The starting design was a helical minibinder of 69 residues, directed against the head-to-tail stopper of Likavirus, or possibly one domain of that protein.

Target sequence: MTLTDYEAISNLPVGSKVIDNDGDTGEKLANGEWYVPGFGSKQDAYFFTLPVEVETLGEVGPSFRTADMPDIHTLRDLEALPDGTLIVGLDPQETIRFKQDGNWIDPKKPVGTTWGLNTYVLARRYGVQVVLQPV

Starting binder sequence: SRYSAEQIEKLKKLRAQINALQKILERLEEIEEEMGDDDEQAKEIKQAIKNLETALANAQARYNLVAAQ

A model of the two together, with the target as the first chain:
């Protein structure tokens, strides 16, 4: 994919890798800047000489479904999710849970948080959707 | 440019994903503001916020690429 517009280059996904017309390479960083070998990480898209070839598109973020059927209603499917997964319940409160060390924690509770059983009831009763899932 | 029905459906799904991620990000930022600096859960919430920001940026970038075709 060849880009001739600096706005299009600036809008590339995080982790995208490009090569410009002069042979300089860049990697799009999470803060919106570019890492260019030999020049460091504080570059913007105007560093590159047009046209720019996209060698690699950055990863698409985790899937999220807001208008679809709930993805997960069972303990088995909750247990299969990796640590670092963020889910949202389809309950009226849109409850958020985060998986850490094999347990689903409630980010709203400071200490002594509710563990897995509440998340299972949440999923069975209302369903939950995965917001973020670690690759 | 003129979009196919397939592209229109893809753009709708990406917009819905962007809107949902923005809503969740706002909720996590509110929760983080209520937490103490030394809270171990605060570290996990900050990481989740960073991951959501990356996912949101990537969803928007994918939207813009499809819209540009």

Two binder helices lay across the target. From the first, I24 and L28 rested on a hydrophobic patch formed by target L86, V88, I96 and V131, while K23 and R27 reached target E94. From the second, Q41 and I45 met the target loop around P107, L52 lay against target L86 and L132, and later turns extended toward target P13 and M1. All structures and binding outcomes described here were predictions, with no affinity measurements behind them. Each variant was built on, and compared with, the best design so far, called the template.

The first variant carried Q22K, at a position in the first helix where glutamine had no lasting contact with the target. Its predicted affinity held steady. The variant could not be placed on the target reliably, however, which left that result uncertain, and the template was kept.

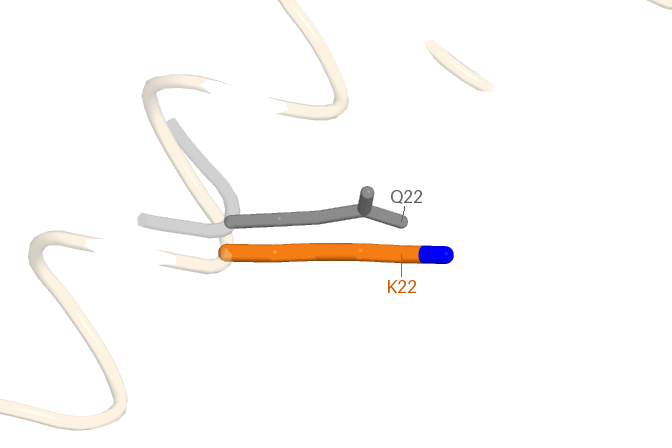
Q22K is shown with no target residue near enough to draw; in the close-ups, the old side chain is gray, the new one orange and target residues blue. The close-ups each come from a single predicted structure, whose polar contacts are dashed; the description keeps to bonds found in a majority of the models.

The next variant combined L28M, M35H, T54W and A61V. Binder L28 had rested on target L86 and I96, and A61 on target P13, while M35, in the connecting loop, only grazed target P107 and T54 grazed target V14. When these mutations were introduced, predicted binding improved, and the variant became the template. The binder shifted on the target: H35 hydrogen-bonded to the P107 backbone, V61 met target L12 and L57, and M28 retained I96. W54 still only brushed V14, and binder N58 stopped packing against it. The new hydrogen bond and the larger nonpolar group at 61 may have helped, but no mutation could be credited alone.

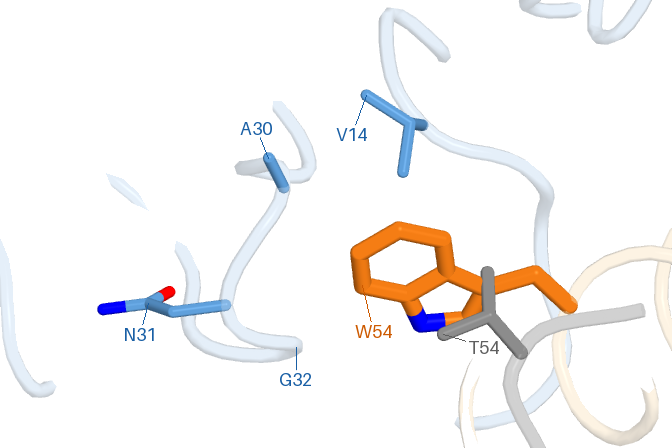
T54W is shown with target V14, A30, N31 and G32.

Q17F, R27A, A57S and L65M were then made together. Binder Q17 had skimmed target F64 and T66, and R27 had hydrogen-bonded to the backbone of target E94 while lying against I96. Binder A57 had touched target N11, and L65 had touched target M1 and L57. In the model, this combination appeared to impair binding severely, and it was discarded. No reliable bound arrangement emerged. Removing the arginine's hydrogen bond was a plausible cause, though the other mutations could have contributed.

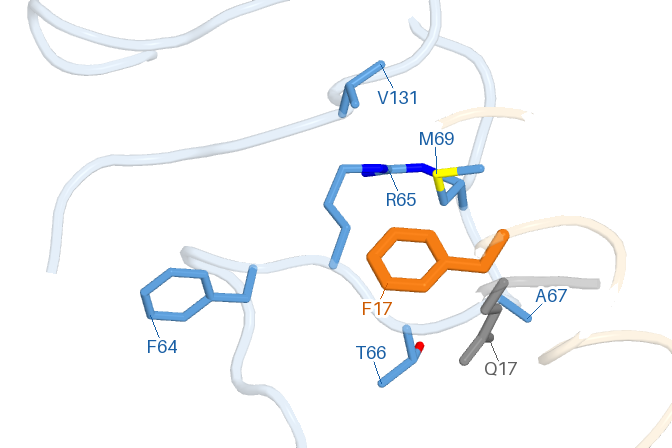
Q17F is shown with target F64, R65, T66, A67, M69 and V131.

Another variant paired A20L with N58Q. Binder A20, in the first helix, had no persistent target contact, and N58, in the second, lay against target P13 and V60. Predicted affinity was improved, and both mutations entered the template. L20 reached lightly toward target V88, Q129 and V131, while Q58 only brushed target N11. Elsewhere, binder I24 gained target I96 and Q41 gained target V111. Leucine may have extended the hydrophobic face of its helix, but its effect could not be separated from that of N58Q.

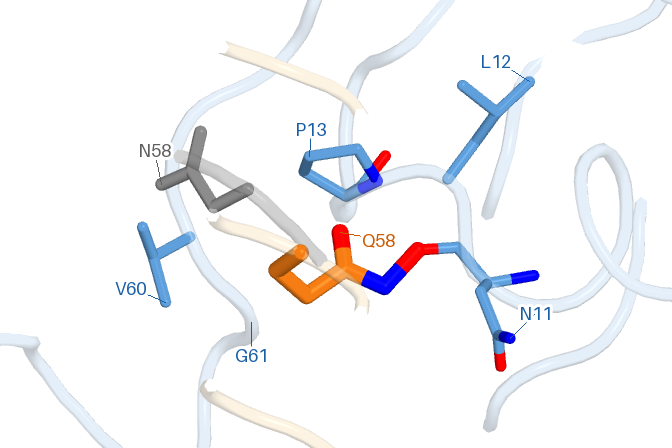
N58Q is shown with target N11, L12, P13, V60 and G61.

L52V shortened a side chain in the second helix that had nestled against target L86 and L132. Binding was expected to decrease sharply relative to the template, and leucine was retained. The variant had no dependable position on the target. Valine is just as nonpolar in character, but it has less reach and its branching suits a helix poorly, so this site probably depended on shape as well as hydrophobicity.

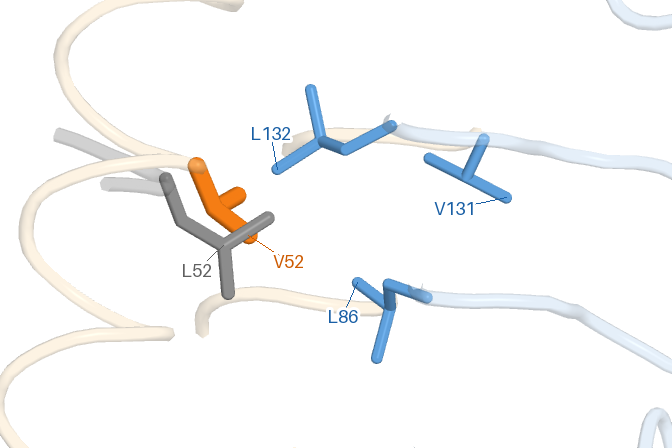
L52V is shown with target L86, V131 and L132.

R27I replaced the binder arginine that hydrogen-bonded to the backbone of target E94 and lay along E94 and I96. For this variant, the predicted affinity declined steeply, and the mutation was dropped. The model gave no trustworthy complex. Isoleucine might have suited the nonpolar I96, but its side chain had neither a hydrogen-bond donor nor a charge to complement E94.

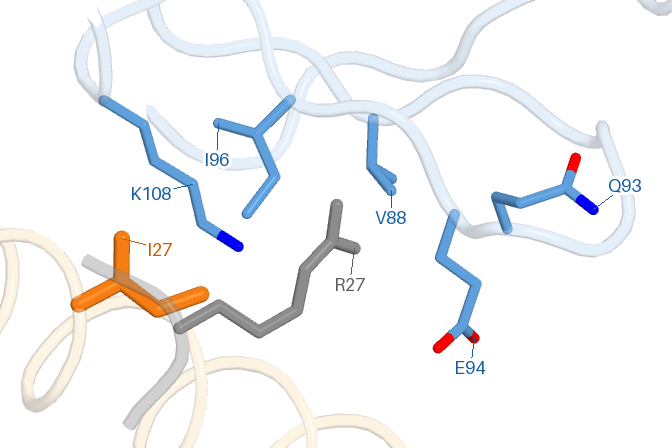
R27I is shown with target V88, Q93, E94, I96 and K108.

R27E reversed the charge of the same arginine, again beside target E94 and I96. With glutamate in the template, modelled binding was greatly weakened, and the arginine stayed. Once more the binder could not be positioned with confidence. A carboxylate could not donate a hydrogen bond to the backbone, and it would probably have been repelled by E94.

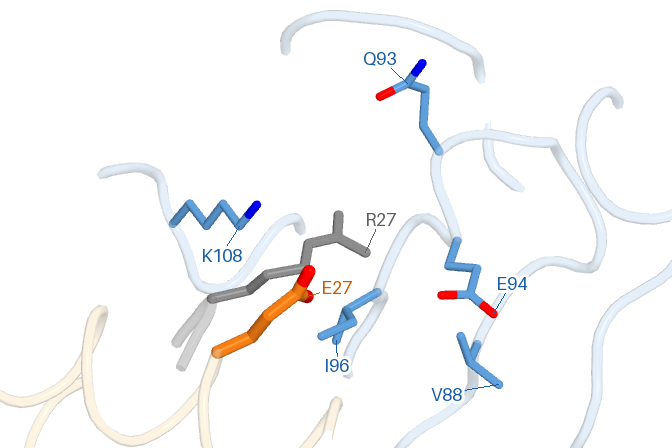
R27E is shown with target V88, Q93, E94, I96 and K108.

E26G removed the neighboring side chain in the first helix, a glutamate that had no regular partner on the target. This mutation appeared to enhance binding in the model and was carried forward. G26 made no lasting contact either, but binder Q17 now packed against target T66, and L20 against target Q129. Since glycine usually destabilizes a helix, the gain was hard to explain. A small adjustment of the helix, or the loss of negative charge near an acidic part of the target, may have been responsible.

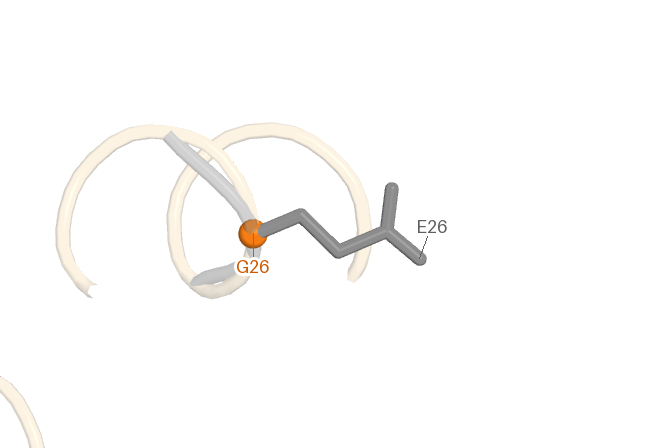
E26G is shown with the old binder laid onto the new pose and no target residue near enough to draw.

I24P altered the middle of the first helix, where isoleucine sat among target L86, V88, I96 and V131. Predicted affinity was compromised, and the template stood. P24 kept V88 and V131 but lost L86 and I96. Proline likely covered the patch less well, and, lacking a backbone amide hydrogen, it may also have distorted the helix.

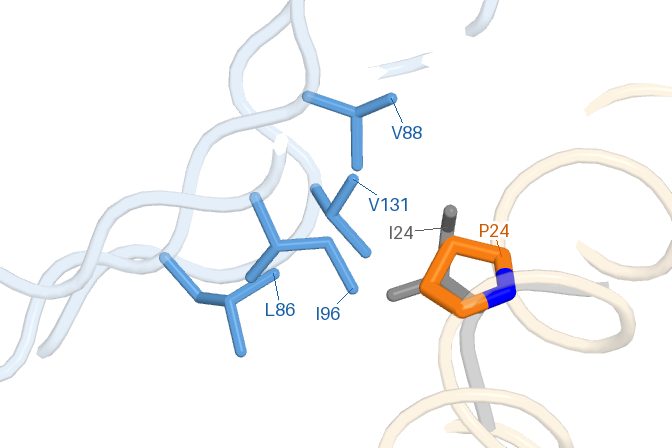
I24P is shown with target L86, V88, I96 and V131.

R27K kept the positive charge at the position where arginine bonded to the target E94 backbone and rested on E94 and I96. Binding was expected to decrease relative to the template, so lysine was not adopted. K27 formed a salt bridge with E94 and still touched I96, but the backbone hydrogen bond was gone. Binder W54 gained target V60, while L20 lost target Q129. The drop was smaller than with isoleucine or glutamate, suggesting that charge supplied part of what arginine offered and the geometry of its guanidinium group the rest.

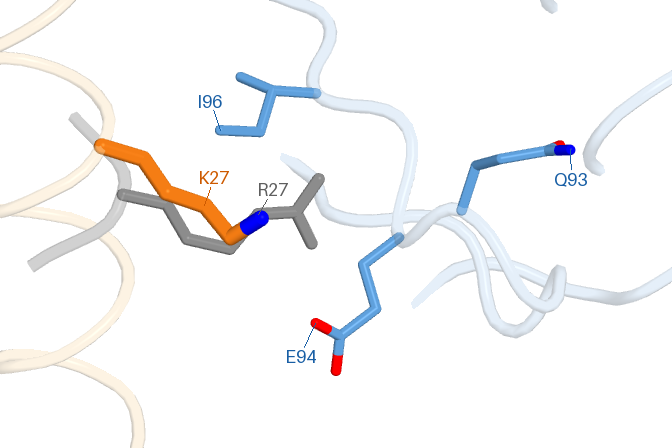
R27K is shown with target Q93, E94 and I96.

E44A and A57L were combined in the second helix, where binder E44 had leaned on target Q100 and A57 now lacked a consistent contact. For this variant, computed affinity stayed level, and neither mutation was kept. A44 touched target F98, and the new leucine reached target A8 and N11. Binder L21 gained target T66 and A48 gained F98, but H35 lost its hydrogen bond to target P107, and R27 came close to the like charge of target K108. The added packing may have been offset by these polar costs.

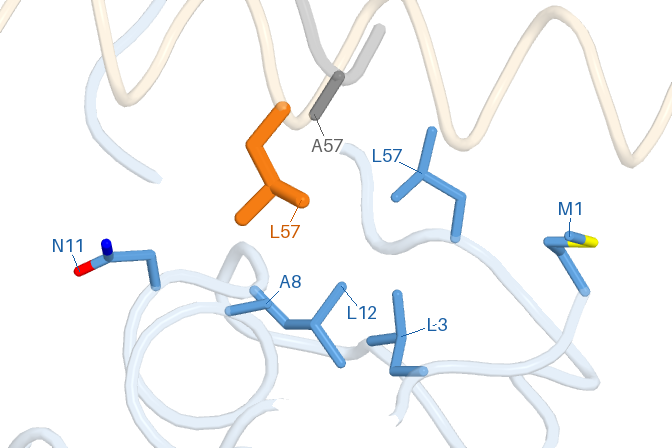
Binder A57L is shown with target M1, L3, A8, N11, L12 and L57.

A48L enlarged a residue of the second helix that had only just reached target F98. When it was introduced, predicted binding improved, and this variant became the template. L48 packed against the aromatic ring of F98. Leucine fits a helix well, and it probably filled space that alanine had left open, burying more nonpolar surface.

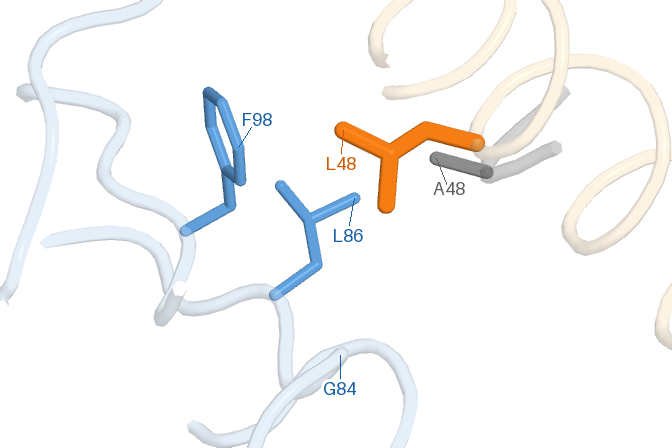
A48L is shown with target G84, L86 and F98.

I24P was made again on the updated template, in which the isoleucine contacted target V88, I96 and V131. It appeared to impair modelled binding severely and was set aside. P24 touched L86, I96 and V131 but not V88, while binder Q17 lost target T66 and L65 gained target M1. Proline had now been unfavorable with different sets of contacts, which pointed to disturbance of the helix more than to any particular missing partner.

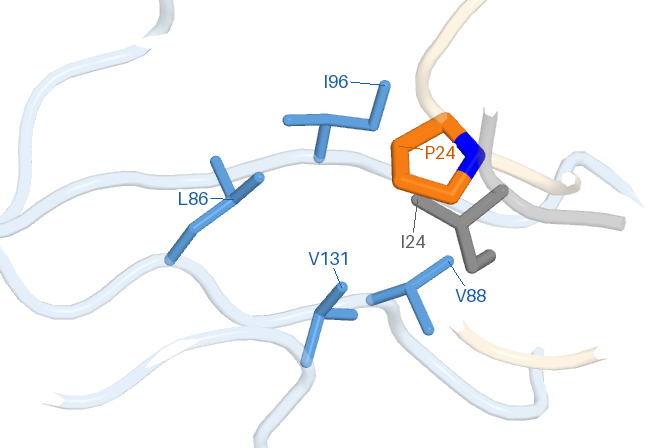
I24P is shown on the updated template with target L86, V88, I96 and V131.

Q22K was also revisited, with the glutamine still free of stable target contacts. Predicted affinity was unaltered, and the template remained. K22 likewise found no partner, consistent with an exposed position that accepted either polar side chain.

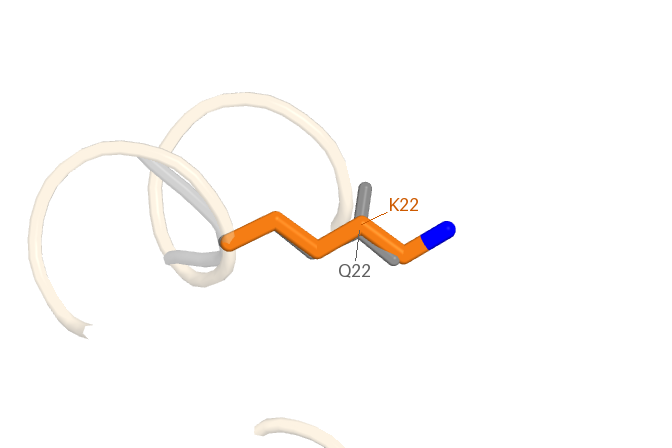
Q22K is shown with the old binder laid onto the new pose and no target residue near enough to draw.

R27Q put a neutral amide in place of the arginine that engaged the target E94 backbone and packed along E94 and I96. Binding was expected to fall far below that of the template, and the mutation was rejected. Q27 kept I96 but lost E94. Although binder K23 now packed against E94, Q17 lost target T66 and E44 lost target Q100. Glutamine can donate hydrogen bonds, but it apparently lacked the length and charge needed here.

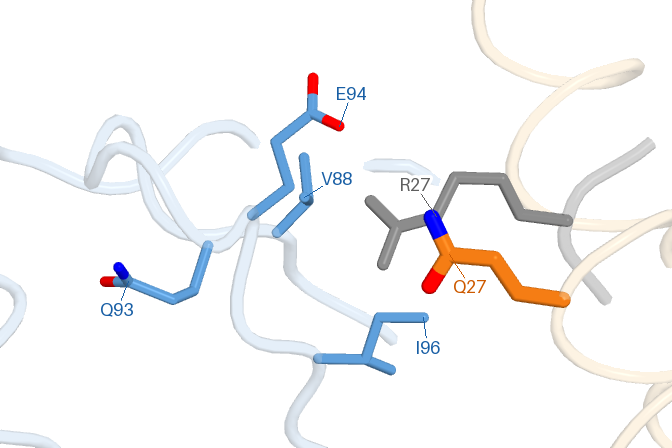
R27Q is shown with target V88, Q93, E94 and I96.

Q41T shortened a residue early in the second helix that had hydrogen-bonded to the backbone of target D106, P107 and K109 and touched V111. The predicted affinity of this variant held steady, and glutamine was kept. T41 only skimmed target F98, P107, K109 and V111. The contacts did not explain why losing the hydrogen bonds cost so little; perhaps bonds to water could replace them at this edge of the interface.

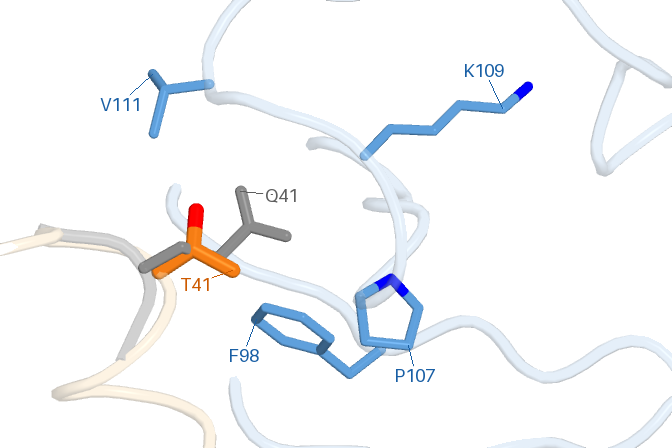
Q41T is shown with target F98, P107, K109 and V111, and the old binder laid onto the new pose.

L21K placed a charged residue in the first helix, where leucine had rested on target L132. With this mutation, predicted binding improved, and the variant became the template. K21 hydrogen-bonded to the backbone of target V131. Binder Q17 left target T66 to pack against M69 and bond to the V130 backbone, while A55 gained target F64 and L52 lost target L86. Lysine's long, flexible chain probably suited an exposed strand backbone, although the surrounding rearrangement may have shared in the gain.

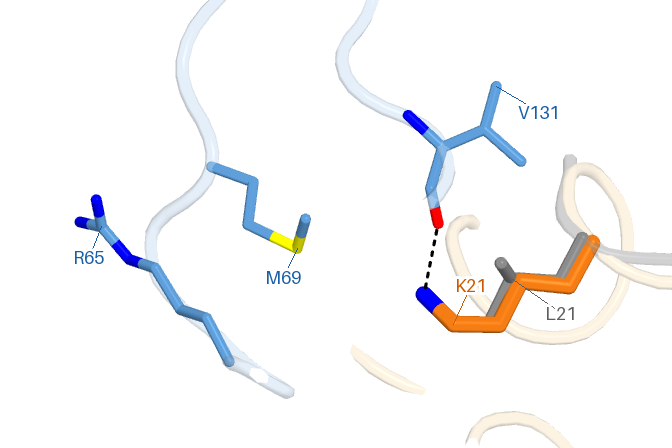
L21K is shown with target R65, M69 and V131, and the old binder laid onto the new pose.

That variant was the best design overall, carrying A20L, L21K, E26G, L28M, M35H, A48L, T54W, N58Q and A61V. It was predicted to bind far better than the starting design, and its interface was modelled with confidence.

Final binder sequence: SRYSAEQIEKLKKLRAQINLKQKILGRMEEIEEEHGDDDEQAKEIKQLIKNLEWALAQAQVRYNLVAAQ

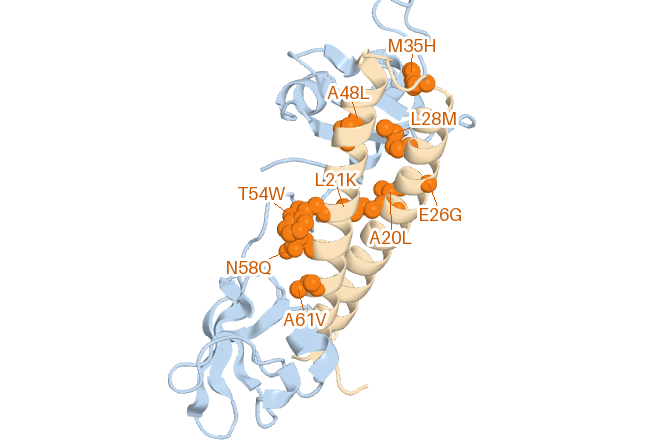
The final complex is shown with the target pale blue, the binder pale orange and the side chains that differ from the start as orange spheres.

Taken together, the predictions favored a hydrophobic center bordered by well-placed hydrogen-bond donors. The center called for isoleucine at binder position 24, over target V88, I96 and V131, leucine at 48 against target F98, and leucine rather than valine at 52. At the border, the models favored arginine at 27, which combined charge, a bond to the target E94 backbone and packing on I96, and lysine at 21, bonded to the target V131 backbone. Binder L20, M28, H35, W54 and V61 also lined the final interface, but they arrived in groups, so their individual value remained unknown. Positions 22 and 41 tolerated the polar alternatives tried, and 26 did not need its glutamate. The changes to avoid, on these predictions, were proline at 24, a shorter branched side chain at 52, and any of the tested replacements for R27, especially those without its positive charge.